Q: The target is methylated-DNA--[protein]-cysteine S-methyltransferase from Actinomycetota.

Target sequence: MNKVAEFSSPFGNMFIAFNELGITGSALTQTTSLDQFCEKTKNFTGAGCEKISSLPQRLLKALTLWGKKHDDSGLIFDFGSSTSFQQNVWNACLAIPFGSTLSYGELAALVKNPKAARAVGSALGVNPFLILIPCHRVIGSDGNLGGYAGGINLKSFLLEVEEAK

Starting binder: MSESEALIAAFAAAGDYYRDKVLPLDDPEERARRFKEFLEELRAKLIELGVSEHRIDRLLEILQNIVDERSEERDRERAAAQ

Structure prediction before any mutation:
Amino acid sequence: MNKVAEFSSPFGNMFIAFNELGITGSALTQTTSLDQFCEKTKNFTGAGCEKISSLPQRLLKALTLWGKKHDDSGLIFDFGSSTSFQQNVWNACLAIPFGSTLSYGELAALVKNPKAARAVGSALGVNPFLILIPCHRVIGSDGNLGGYAGGINLKSFLLEVEEAK
Amino acid sequence: MSESEALIAAFAAAGDYYRDKVLPLDDPEERARRFKEFLEELRAKLIELGVSEHRIDRLLEILQNIVDERSEERDRERAAAQ
């Protein structure tokens, strides 16, 4: 059973799904309804969601540190039954610094599968940890934004603010 | 306040306003009118904070696109439930 609570992030209010192992999903409340978010979380984890009023203190502290300092060291993700390839891609995304980007091909090379750029794109497109795992930082080698699990408009915004001074 | 911080704060404020004050309205034209008024006020504030006009233009376009998609989804969901 996943629990879902809201977190007041710098980007606006977020749904955070979690279980005893870690975070199982995240999204902005302005881009998805609670019902849609819970359905996605159920599809990813195989378990339903229970809305609760407040985050556990340890998770709240980790999310606050992430929001204020771009420091994800306290965030623990439960990747569930996702494939090893998906997990490698998502972990590689976590390593892309704020303000930097990689191409799909570069990320494929980092996960030691240099011919797998399309498969990288597919793994990024199903990222259930929007914003927390920064898949928006992966773009086409020609500068084309490509797809994003949270929609192209959110991707454009995130990239824009990371380039602003 | 940095330009980045101002843009992020504006994005968050617009999202909260839309969810709390606009999305509950049944009339899509009233939703559009109410949010347009908010965006005009947001533009004025961002200019006062010194954010460059091209970044303001980009932000407001992005917000409008996100809100339009969300509004269409709400109306589709309501129609399907009937």

A: All structures and effects here come from comparing computed models, and none is measured.

Q: The first step edits the binder's Phe11 to Trp in helix 1 and Ile62 to Val in helix 3. How does this fare against the starting design, our reference?

A: It is predicted to fare far worse, so both edits are dropped. In the reference, binder Phe11 rests against target Leu28, Leu154 and Phe157, and Ile62 against Asn153, Ser156 and Phe157. The variant has no reliable docked arrangement. Trp may crowd its site, or Val may underfill its own.

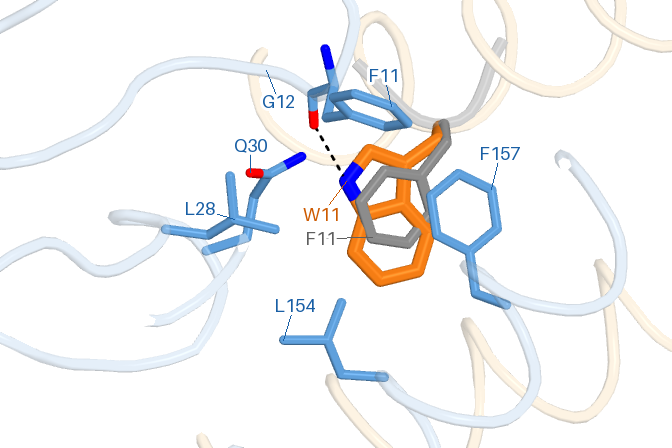
Phe11 to Trp near target Leu28, Leu154 and Phe157, with the old side chain gray, the new one orange and target residues blue. In every panel, a dashed line is a polar contact in that particular model; the text goes by what most predictions agree on, which may be fewer bonds.

Q: Does Arg19 to Asn in helix 1, with Arg34 to Ser in helix 2, damage binding?

A: No, predicted binding improves, and both edits enter the reference. Arg19 hydrogen-bonds to target Thr29; the shorter Asn keeps that bond and also engages Thr29's backbone. Position 34 makes no lasting target contact either way. Asn19 is the likelier cause, though the pair is not separated.

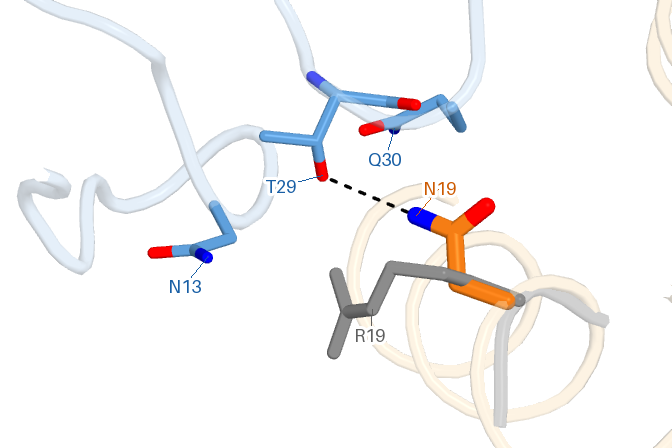
Arg19 to Asn beside target Asn13, Thr29 and Gln30.

Q: Would Ile8 to Thr, in helix 1, be preferred over the reference?

A: Yes, it is predicted to bind better and is kept. Ile8 touches target Pro10, Phe11 and Val161, while Thr retains Pro10 and Phe11. Binder Arg55 settles against Glu160, although Leu7 leaves Val161 and Arg58 loses its bond to Ser156. A smaller branched residue may seat more easily, but the contacts don't clearly explain the gain.

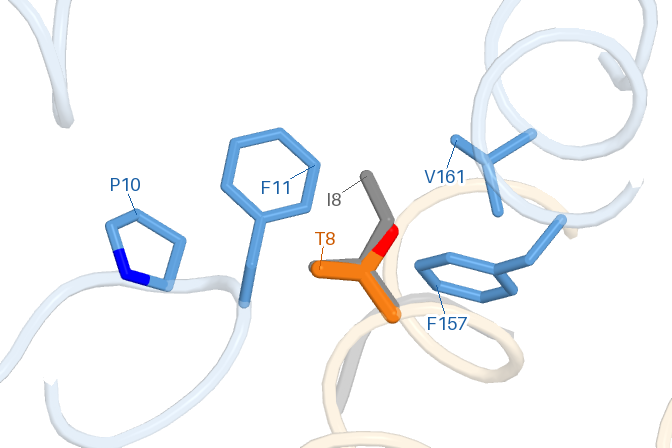
Ile8 to Thr among target Pro10, Phe11, Phe157 and Val161.

Q: How does Ile66 to Val with Arg70 to Lys, both in helix 3, compare?

A: Far worse in the prediction, and neither is kept. Val still meets target Asn153. Arg70, however, lies along Gln30, Thr31 and Thr32 and hydrogen-bonds to Gln30's backbone, whereas Lys only grazes Gln30. Arginine's broad, flat tip probably suits this polar surface, though the smaller Val may also contribute.

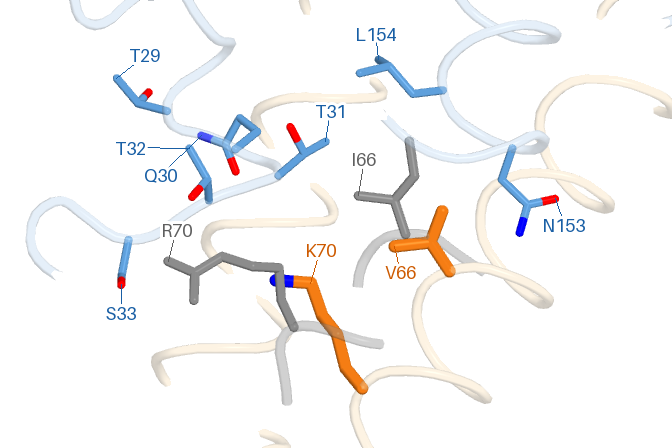
Arg70 to Lys and Ile66 to Val with target Thr29 to Ser33, Asn153 and Leu154.

Q: Is binding harmed by Glu69 to Met and Glu73 to Ala, in helix 3?

A: Yes, predicted binding suffers greatly, and the reference stands. Glu69 brushes target Asn153, and Glu73 brushes Thr31 and Gln36. Neither replacement holds a contact. Polar side chains may suit this edge, but such faint contacts hardly account for so large a loss.

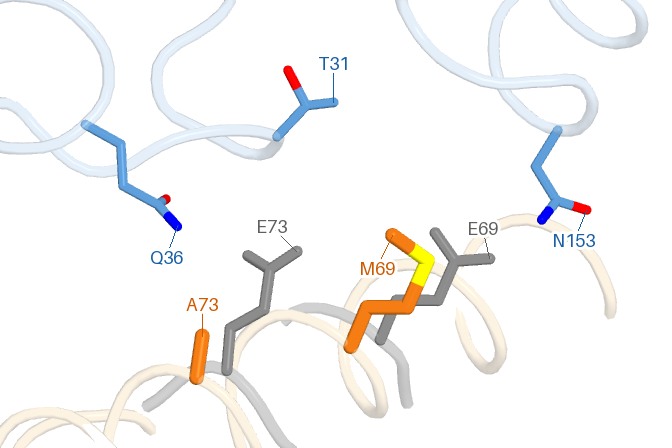
Glu73 to Ala and Glu69 to Met near target Thr31, Gln36 and Asn153.

Q: Would Ser4 to Asn with Tyr18 to Phe, both in helix 1, be the preferred binder?

A: Yes, the model favors it, and both edits carry forward. Ser4 hydrogen-bonds to the backbones of target Val161 and Lys165 and touches Ala164. Asn instead lies against Val161 and Glu163, hydrogen-bonding to the latter. Phe18 skims Gln30, where Tyr had no stable contact, and binder Glu73 gains a bond to Gln36. Either edit could be responsible.

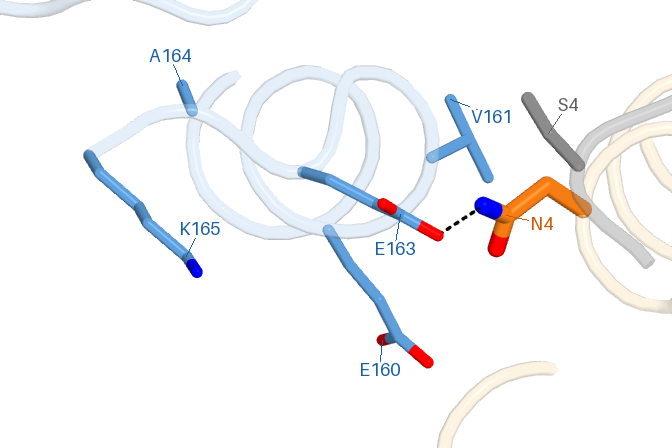
Ser4 to Asn beside target Glu160, Val161, Glu163, Ala164 and Lys165.

Q: How does Arg55 to Lys, in helix 3, fare?

A: It is expected to fare worse, so Arg stays. Arg55 lies against target Glu160 and forms a salt bridge with it, while Lys scarcely reaches it. The charge is unchanged, which suggests that arginine's length and forked tip matter.

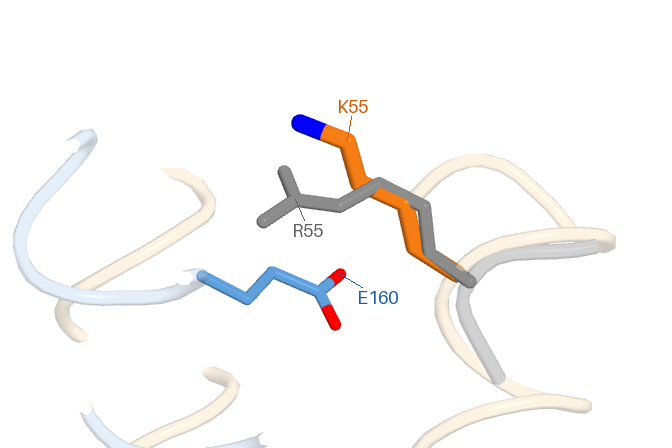
Arg55 to Lys opposite target Glu160.

Q: Do Phe11 to His and Asn19 to Leu, in helix 1, weaken binding?

A: Yes, severely in the prediction, and both are discarded. The binder docks elsewhere. His11 trades Phe's contacts with target Leu28, Gln30, Leu154 and Phe157 for Ala92, Ala95 and Leu102. Leu19, whose side chain cannot hydrogen-bond to Thr29, lands by Asn113 and Pro114. A polar ring in a greasy site, or the lost bond, could undo the original pose.

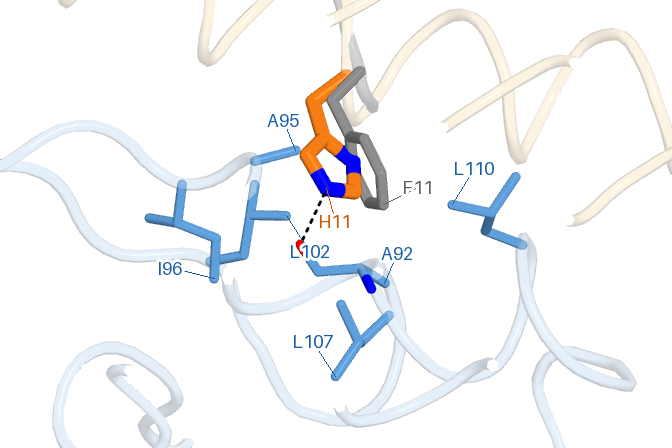
Phe11 to His near target Ala92, Ala95 and Leu102, with the old binder laid onto the new pose.

Q: Is Thr8 to Asn, in helix 1, preferable to the reference?

A: No, the reference is predicted to bind far better and remains. Thr8 sits against target Pro10 and Phe11, but Asn ends up at Leu102 in a different pose. Ile and Thr both branch close to the backbone and offer methyl groups, so Asn probably lacks the nonpolar surface this spot needs.

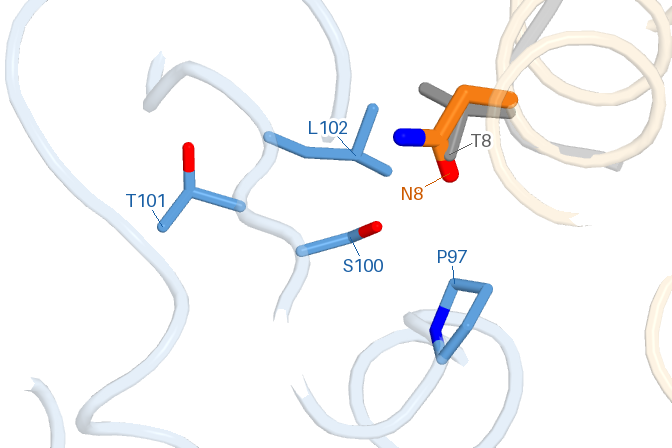
Thr8 to Asn near target Pro97, Ser100, Thr101 and Leu102, with the old binder laid onto the new pose.

Q: How does Ala12 to Asn, also in helix 1, compare?

A: The predicted result is far worse, so Ala stays. Ala12 nestles against the target's Phe11. Asn meets Gly12 instead, and binder Thr8 loses Pro10. The helix seems to approach this loop too closely for a larger, polar group.

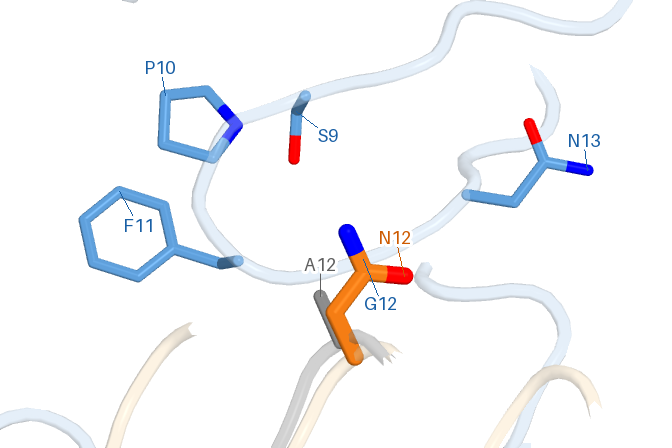
Ala12 to Asn beside the target loop from Ser9 to Asn13.

Q: Does Ile66 to Ala, in helix 3, hurt binding?

A: Yes, the predicted loss is large, and Ile is retained. Ile66 leans on target Asn153, whereas with Ala the model finds no dependable placement for the binder. Nonpolar bulk here probably supports helix 3, so the earlier Val may have been costly too.

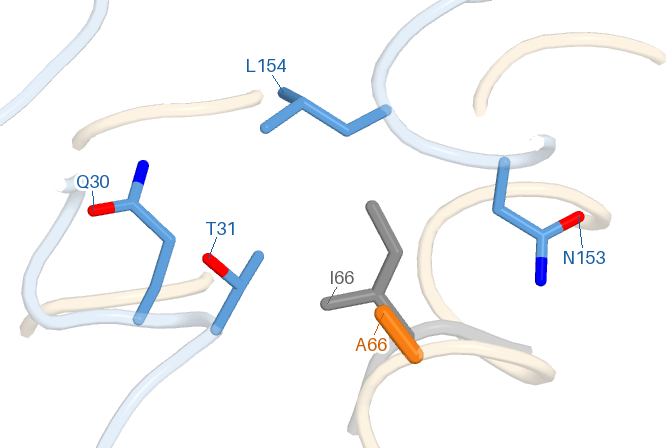
Ile66 to Ala near target Gln30, Thr31, Asn153 and Leu154.

Q: Would Ile62 to Trp, in helix 3, be chosen over the reference?

A: Yes, it is expected to bind better and becomes the reference. Ile62 covers target Asn153 and Phe157, and Trp extends that to Ser156 and Glu160. Its broad ring plausibly spans more of the target helix. Binder Asp16 also gains a hydrogen bond to Asn13's backbone, and Asn19 now touches Gln30.

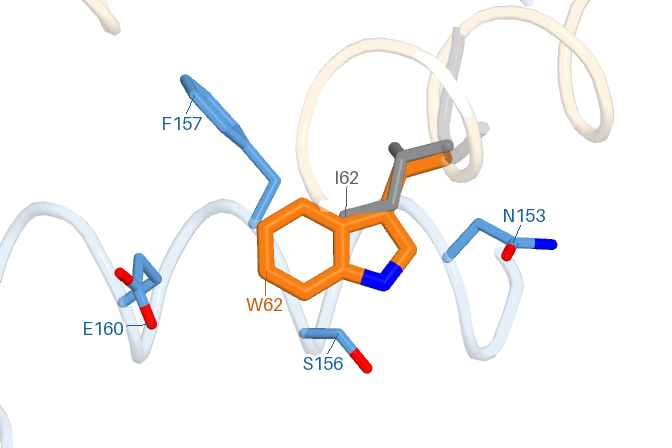
Ile62 to Trp against target Asn153, Ser156, Phe157 and Glu160.

Q: How does Asn19 to His, in helix 1, fare?

A: Far worse, the model predicts, so Asn stays. His still touches target Thr29 and bonds to its backbone, but loses Asn's other hydrogen bond to Thr29 and the contact with Gln30. A compact amide seems to match these partners better than a ring does.

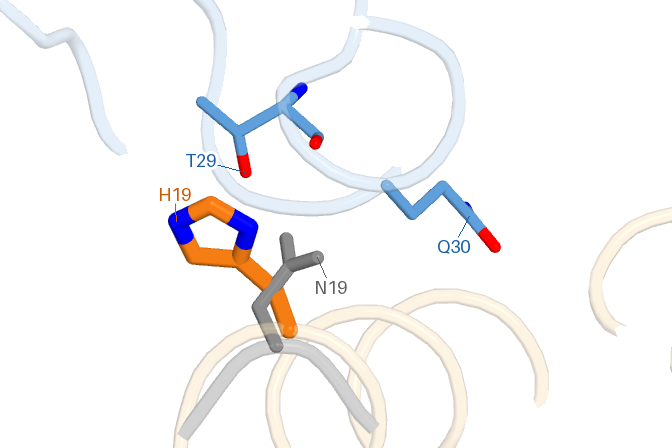
Asn19 to His beside target Thr29 and Gln30.

Q: Does Asn19 to Arg in helix 1, with Trp62 to Leu in helix 3, impair binding?

A: Yes, predicted binding falls sharply, and neither is kept. Arg19 leaves target Thr29 and Gln30 for Asn13 and a salt bridge with Glu6. Leu62 keeps Asn153 and Phe157 and adds Leu154, but gives up Ser156 and Glu160. Both edits remove contacts gained in earlier improvements, so both may contribute.

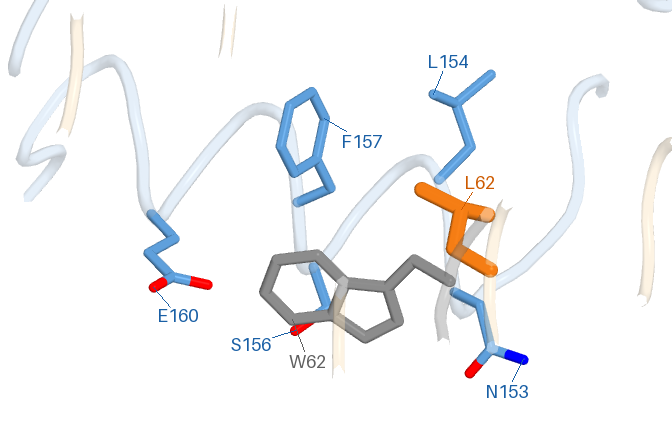
Trp62 to Leu with target Asn153, Leu154, Ser156, Phe157 and Glu160.

Q: Would Asn65 to Ala, in helix 3, be preferred?

A: No, predicted binding is about equal, and the reference is unchanged. Ala still touches target Asn153 but cannot form Asn65's hydrogen bond to it. That bond appears dispensable, perhaps because water can satisfy the same groups.

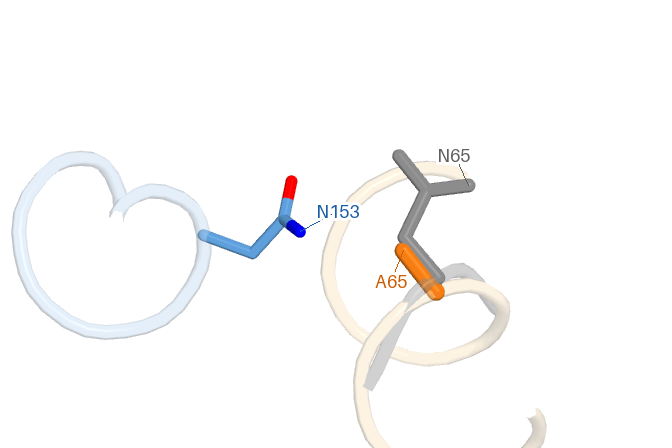
Asn65 to Ala beside target Asn153.

Q: Which design is best overall?

A: The one carrying Ser4 to Asn, Ile8 to Thr, Tyr18 to Phe, Arg19 to Asn, Arg34 to Ser and Ile62 to Trp. It is predicted to bind far better than the starting design, with a confidently modelled interface.

Final binder: MSENEALTAAFAAAGDYFNDKVLPLDDPEERARSFKEFLEELRAKLIELGVSEHRIDRLLEWLQNIVDERSEERDRERAAAQ

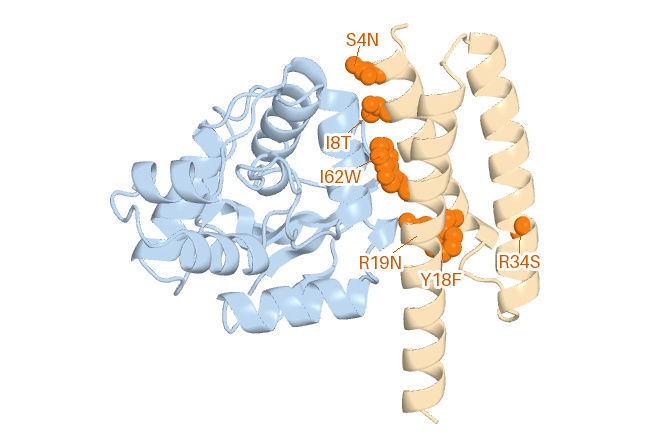
The final complex, with the target pale blue, the binder pale orange and side chains that differ from the start as orange spheres.

Q: What does this target want from a binder?

A: The predictions favor nonpolar contact around target Leu28, Leu154 and Phe157, bordered by well-fitted polar groups. In binder helix 1, that means Phe at 11, a small branched Thr at 8 and a tiny Ala at 12 against the target's Pro10 and Phe11, and Asn at 19 to bond with Thr29. In helix 3, they favor a broad Trp at 62 over Phe157 and its neighbors, Ile's bulk at 66 by Asn153, and Arg at 55 for Glu160.

Support for Asn4, Phe18, Glu69, Arg70 and Glu73, as for binder Phe11, comes only from paired edits and is less certain. Position 65 tolerates Ala. The predictions argue against Asn at 8 or 12, His at 19, Ala at 66, and treating Lys as a substitute for Arg at 55 and perhaps 70.